The target was the killer suppression protein HigA from Pseudomonas.

Target sequence: MSLDISYSDKKLRNICEKESVAKRHFPLAVVRTLHRRIDDICAADDLFDLPVTLDFLSRIPPGSFSIALSEGYSALFCAVDQKMPTDVHGNVNWQMVRRIKLVEISRDA

Starting nanobody, numbered sequentially along the chain: DVQLVESGGGLVQPGGSLRLSCAASESDFFINAMAWYRQGPGEQRELVAVILSEDIINYADSVKGRFTISRDNAKNMVYLLMSNLRPEDTAVYYCNRLRNGPWGQGTQVTVSS

Modelled complex:
């Protein structure tokens, strides 16, 4: 069972699917890292199979995390599982999350 | 970098309402996620409400049903409508991107009879 990724709008989808579109908005190094991270997500069984550190920003359902891209950019995701997995404290159980949505790509400062 | 300025706080009686505003110094085409946090006296800052998209909004259990986060993209504004306020809602309220800082000055909300 693998991670399922969706996009909050068509603009973000196009950026993730088309290098030529992405290059109009971001430095090439950021674009290449982004597309590599999307490939990693599509191949992974869960978030902890990813070969990068996740920065968990909110644990209240639906929860959110970011992944660094390069040059101070990051990609922000939220969990969108229909039945949100939670731990005994009511926080998102990230190991059980299977559906994520890309919400934002931005520079962190 | 985007500068965020909170406003709209004040002194209000229990059961009252306030609308907080968060003005962005500029729009950023790719910044979608915004949040309100609060910090009460002697407490840690806590996430109160988050808007990730118009369809993805969530609230801390303590404010569910009483607070509403919204935004007006044309004006680069994010709002927090607070209804049925209680003394425990007394805090400095901050808006931010969904991250742990940097923080602005915030806006003080005091709920007292």
């Amino acid at each position: 069972m693998s991670l399922d990724i969706s996009y909050s709008d068509k603009k973000l989808r196009n950026i993730c699917e088309k290098e030529s579109v992405a290059k109009r908005h971001f430095p090439l190094a950021v674009v290449r890292t982004l597309h590599r991270r999307i490939d990693d997500i599509c191949a992974a069984d869960d978030l902890f199979d990813l070969p990068v550190t996740l920065d968990f920003l909110s644990r209240i359902p639906p929860g959110s995390f970011s992944i660094a891209l390069s040059e101070g950019y990051s990609a922000l995701f939220c969990a969108v599982d229909q039945k949100m997995p939670t731990d005994v404290h009511g926080n998102v159980n990230w190991q059980m999350v299977r559906r994520i949505k890309l919400v934002e790509i931005s520079r962190d400062a | 970098d985007v500068q965020l300025v909170e406003s709209g706080g004040g002194l209000v009686q229990p059961g009252g309402s306030l609308r907080l505003s968060c003005a962005a110094s500029e729009s950023d085409f790719f910044i979608n996620a915004m949040a309100w946090y609060r910090q009460g006296p002697g407490e840690q800052r806590e996430l109160v409400a988050v808007i990730l998209s118009e369809d993805i909004i969530n609230y801390a259990d303590s404010v569910k049903g009483r607070f509403t986060i919204s935004r007006d993209n044309a004006k680069n504004m994010v709002y927090l409508l607070m209804s049925n306020l209680r003394p425990e809602d007394t805090a400095v309220y901050y808006c931010n991107r969904l991250r742990n800082g940097p923080w602005g000055q915030g806006t003080q909300v005091t709920v007292s009879s």

Every structure and binding outcome here came from computation, and none from measurement.

## Round 1: Position 98

The substitution L98→G in the binder's CDR3 loop gave a predicted loss against the starting design. Leucine had only grazed target L57 and S64, yet with glycine the binder could not be placed reliably. Such light contacts explained little, although glycine may have made the loop too flexible.

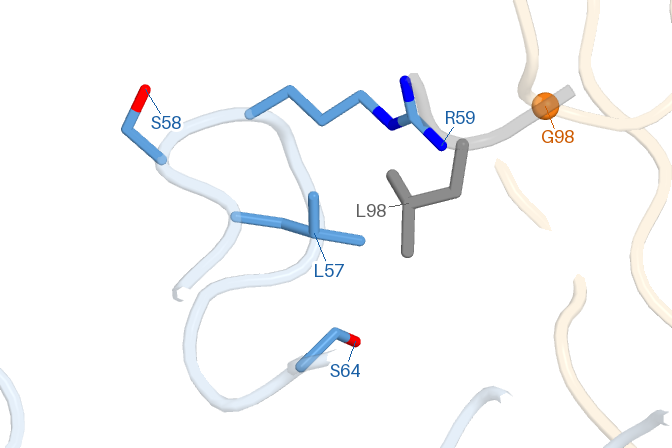
L98→G near target L57 and S64, with the old side chain in gray, the new residue in orange and target residues in blue. Each close-up shows one of several predicted models, with close polar atoms joined by dashes; the description keeps to bonds found in a majority of the models.

## Round 2: Position 33

In CDR1, A33→E lowered predicted affinity. The alanine's backbone had hydrogen-bonded to target E104, and the variant had no dependable pose. Placing a second negative charge beside that glutamate was a plausible cause.

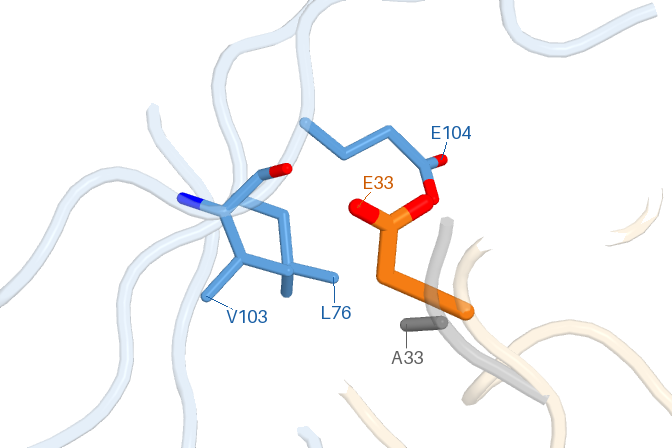
A33→E laid onto the earlier pose, with target L76, V103 and E104.

## Round 3: Positions 52 and 58

Together, L52→F and N58→D in CDR2 brought a large predicted loss. Binder L52 had rested against target C78, while N58 had touched target P61 and P62 and hydrogen-bonded to the P61 backbone. No convincing complex emerged, and the two effects could not be separated.

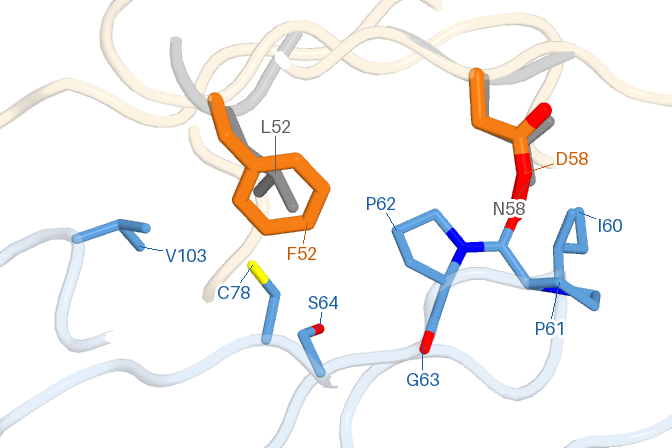
L52→F and N58→D with target P61, P62 and C78.

## Round 4: Position 97

Predicted affinity was lower with R97→K in CDR3. Arginine had formed salt bridges with target E104 and D108 and hydrogen bonds with S106 and the R107 backbone. The variant's placement was uncertain. Lysine kept the charge, but its single amino group probably could not reach as many partners as arginine's broad guanidinium.

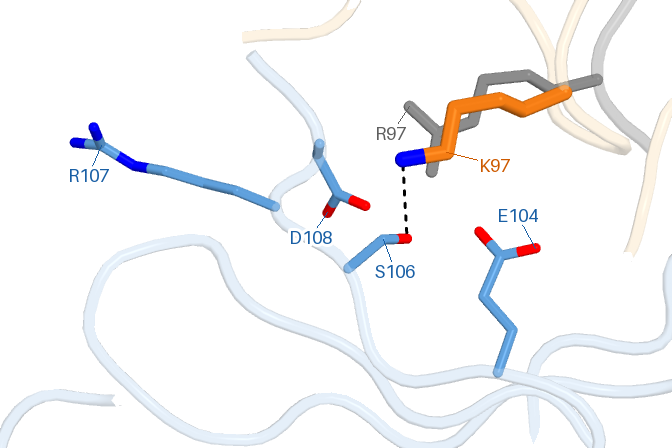
R97→K with target E104, S106, R107 and D108.

## Round 5: Position 52

The CDR2 substitution L52→W produced a large predicted loss. Leucine had packed against target C78, whereas tryptophan left the binding mode unresolved. Along with round 3, this suggested limited room for an aromatic ring.

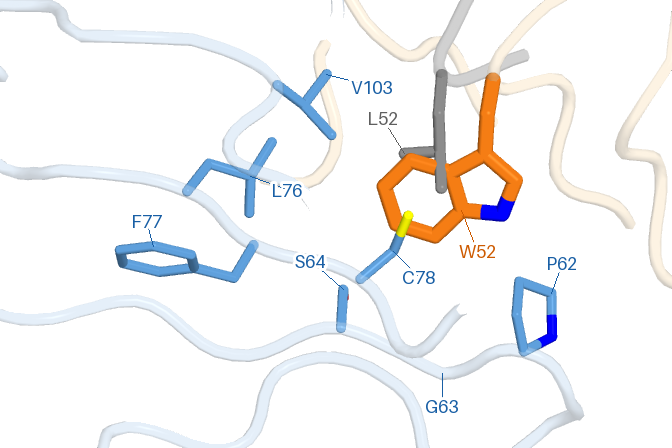
L52→W with target L76, C78 and V103.

## Round 6: Position 33

A predicted loss followed A33→V in CDR1. Valine kept the backbone hydrogen bond to target E104 and added packing against L76, V103 and E104, but binder R97 lost its salt bridge to E104. Both larger residues tried here had fared worse, suggesting that added bulk disturbed this patch.

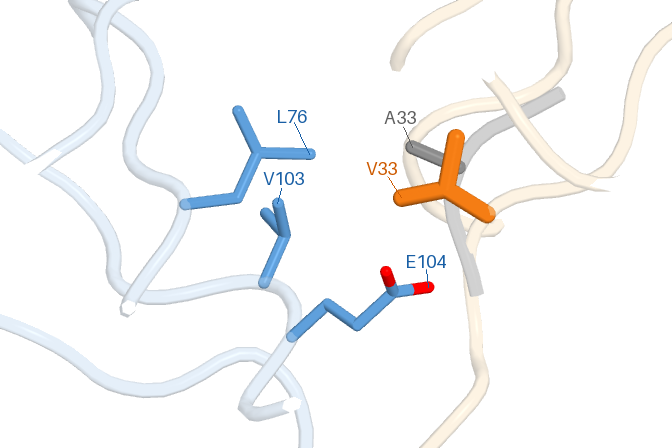
A33→V with target L76, V103 and E104.

## Round 7: Positions 29 and 31

With F29→I and I31→L in CDR1, predicted affinity was much lower. Binder F29 had lain against target K11, and I31 against target E104. Both positions stayed hydrophobic, but there was no trustworthy pose to show which change of shape mattered.

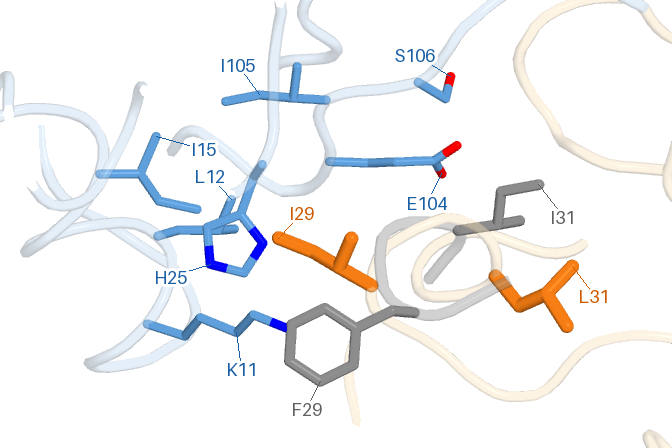
F29→I and I31→L with target K11, H25 and E104.

## Round 8: Positions 97 and 98

Combining R97→K with L98→M in CDR3 caused a large predicted loss. Arginine had held a polar network around target E104 and D108, leucine had brushed target L57 and S64, and the variant could not be positioned with confidence. The loss exceeded that of R97→K alone, suggesting a further cost from methionine.

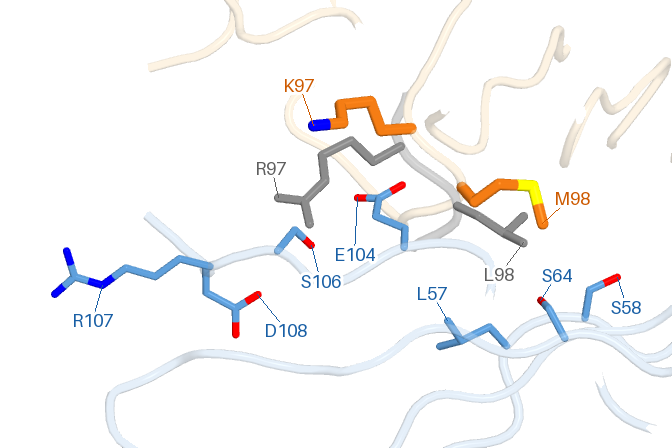
R97→K and L98→M with target L57, S64, E104 and D108.

## Round 9: Positions 30 and 59

F30→Y in CDR1 and Y59→F in CDR2 left predicted affinity essentially unchanged. Binder F30 had packed against target I15, H25 and F26. Tyrosine instead met target D9, K11, L12 and E104, hydrogen-bonding to D9 and, backbone to backbone, to I105. Position 59 lost a faint contact with target I60.

Binder R99 gained a salt bridge to target D108 as R97 lost its bridge to E104, so the changes may have cancelled. The starting design remained the running best.

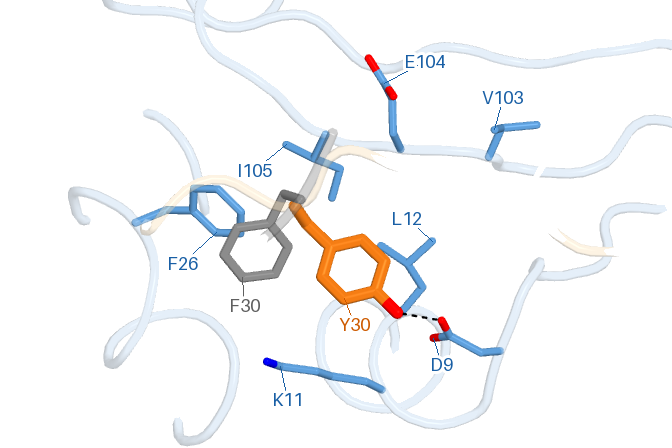
F30→Y with target D9, K11, L12 and I105.

## Round 10: Position 58

The CDR2 substitution N58→Y gave a predicted gain and entered the running best. Tyrosine kept the packing against target P61 but not the hydrogen bond or the P62 contact, and binder I31 and R97 lost interactions with target E104. Aromatic rings often sit well against proline, but the contacts alone did not explain the gain.

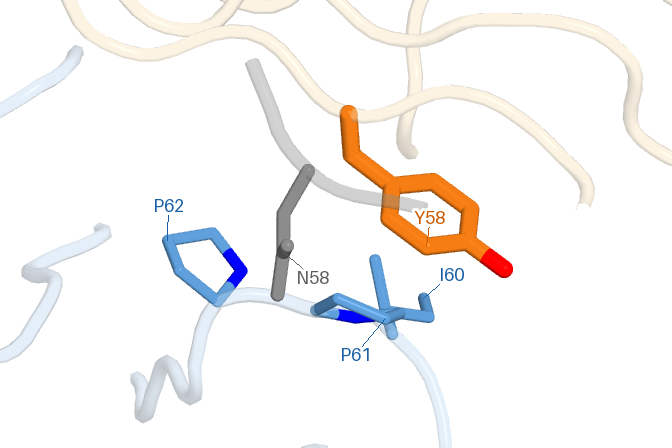
N58→Y with target I60, P61 and P62.

## Round 11: Position 31

Predicted affinity was higher with I31→L in CDR1, which was carried forward. Isoleucine had by then been touching target S106. In a shifted pose, leucine packed against target F26 and took over from binder F30 a backbone-to-backbone hydrogen bond with target I105. Binder D28 gained a hydrogen bond to target H25, while F29 left target K11.

Leucine branches farther from the backbone than isoleucine, which may have eased this fit. The loss in round 7 therefore probably involved F29→I or the earlier background.

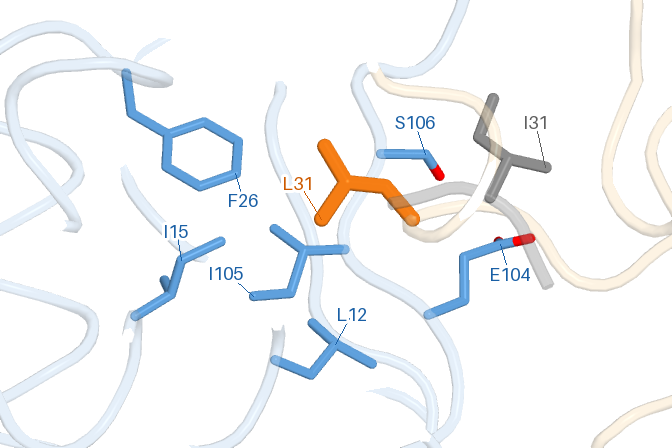
I31→L with target F26, I105 and S106.

## Round 12: Positions 28 and 30

The CDR1 pair D28→E and F30→L yielded a predicted loss. Glutamate did not keep the hydrogen bond to target H25. Leucine retained target L12 and I15 but exchanged D9, K11 and H25 for F26 and I105, both of which binder L31 lost. Either substitution could have been responsible.

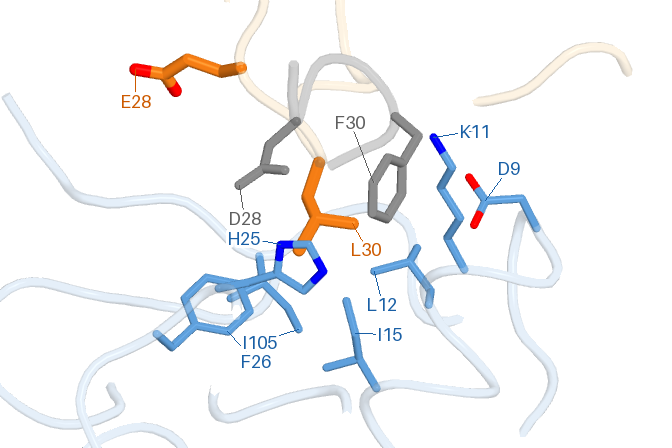
D28→E and F30→L with target L12, I15, H25 and F26.

## Round 13: Position 30

On its own, F30→M in CDR1 lowered predicted affinity. Phenylalanine had spanned target D9, K11, L12, I15 and H25, whereas methionine made no persistent contact. This largely helical patch seemed to suit a broad, rigid ring better than a flexible chain.

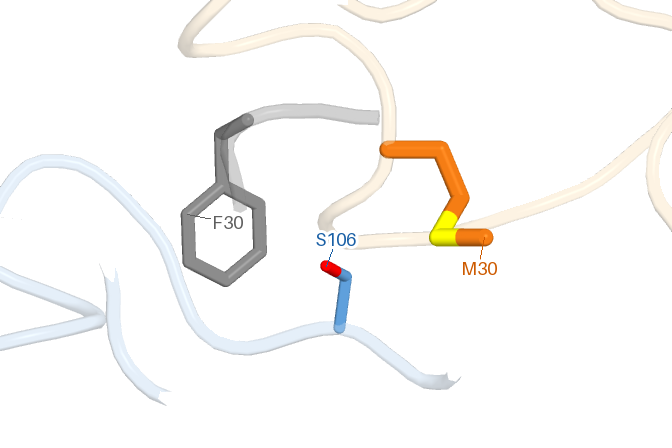
F30→M near target S106, with the old binder laid onto the new pose.

## Round 14: Position 55

D55→S in CDR2 led to a predicted loss. Aspartate had formed a salt bridge with target K101, and serine found no lasting partner. CDR1 contacts changed too: binder N32 gained hydrogen bonds to target D9 and the V103 backbone, while D28 and L31 let go of target H25 and F26. The cost may thus have extended beyond the salt bridge.

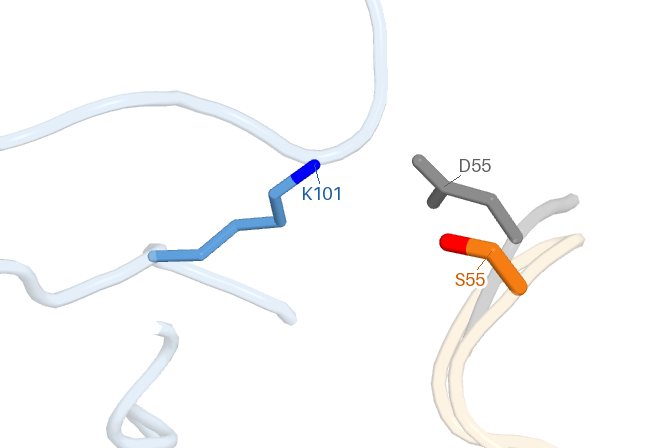
D55→S with target K101.

## Round 15: Positions 28 and 99

Predicted affinity was lower after D28→G in CDR1 and R99→K in CDR3. Glycine removed the hydrogen bond to target H25. Lysine still reached target S74 and L76, but lacked arginine's bond to S106 and paired with D108 instead of E104. The pose shifted, and binder F30 and L31 lost some packing. Neither substitution was tested alone.

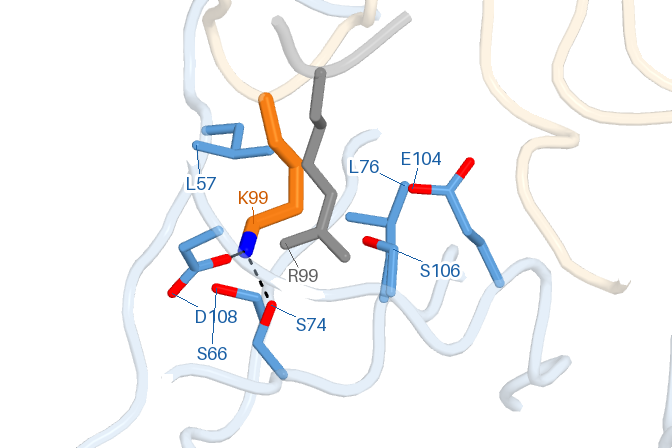
R99→K with target S74, L76, E104, S106 and D108.

## Round 16: Positions 32 and 53

N32→Y in CDR1 and S53→A in CDR2 brought a predicted gain, and both joined the running best. Asparagine had only skimmed target E104 and S106, whereas tyrosine packed against S106. Alanine touched target S8, as serine had, and binder R99 lost its packing on target L76. The larger ring may have filled a gap, although its share of the gain was not isolated.

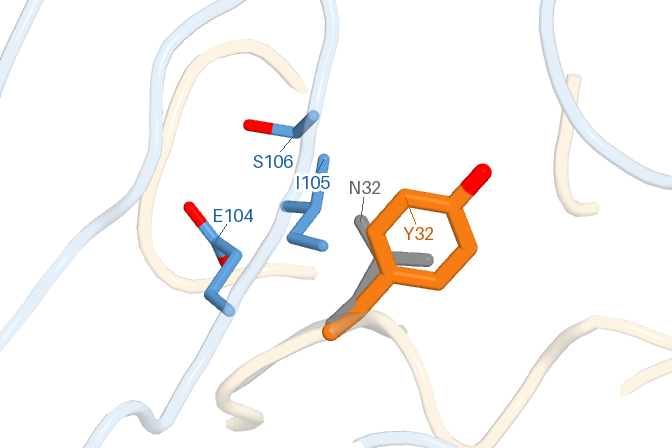
N32→Y with target E104, I105 and S106.

## Round 17: Positions 55 and 58

Predicted affinity held about level with D55→N and Y58→T in CDR2, and neither was kept. The salt bridge to target K101 disappeared. Threonine only brushed target P62, whereas tyrosine in the running best had packed against P61 and P62 and hydrogen-bonded to the P61 backbone. Binder L98 gained contact with target P61, but this hardly explained why so much was tolerated.

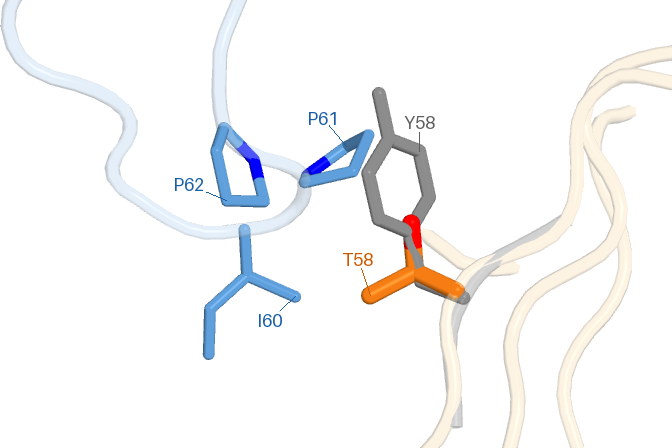
Y58→T with target I60, P61 and P62.

## Round 18: Position 31

In CDR1, L31→Y resulted in a predicted loss. Tyrosine preserved the packing against target F26 and the backbone bond to I105, and also reached H25. Binder D28, however, lost its hydrogen bond to that histidine, suggesting that the ring had displaced a useful interaction.

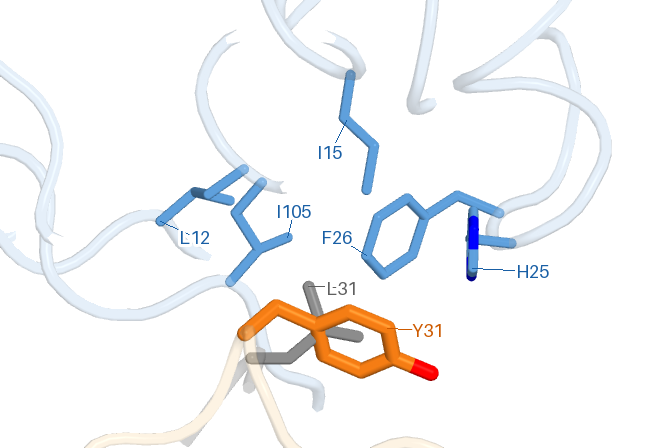
L31→Y with target H25, F26 and I105.

## The resulting design

The overall best was the design from round 16. It carried I31→L, N32→Y, S53→A and N58→Y, and its predicted affinity was much higher than at the start.

Final sequence: DVQLVESGGGLVQPGGSLRLSCAASESDFFLYAMAWYRQGPGEQRELVAVILAEDIIYYADSVKGRFTISRDNAKNMVYLLMSNLRPEDTAVYYCNRLRNGPWGQGTQVTVSS

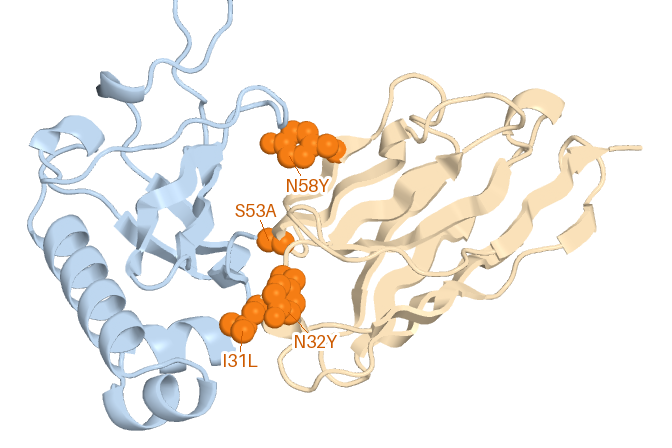
The final complex, with the target in pale blue, the binder in pale orange and side chains that differ from the start as orange spheres.

In the binder's CDR1, the predictions favored an aromatic ring at 30 against the target's helical patch, and leucine at 31 against target F26, with its backbone bonded to I105. They also favored a small alanine at 33 beside target E104. Aspartate at 28, facing target H25, and tyrosine at 32, facing S106, were tested only in paired substitutions, as was alanine at 53 in CDR2.

Elsewhere in CDR2, the best design set aliphatic L52 and I56 against target C78, Y58 against the target prolines, and D55 opposite target K101, although the last two could be replaced together without a clear predicted cost. In CDR3 the predictions leaned toward arginine near target E104 and S106, supplied first by R97 and finally by R99. They argued against lysine in place of those arginines, glycine at 98, aromatic bulk at 31 or 52, larger side chains at 33, and removal of the ring at 30.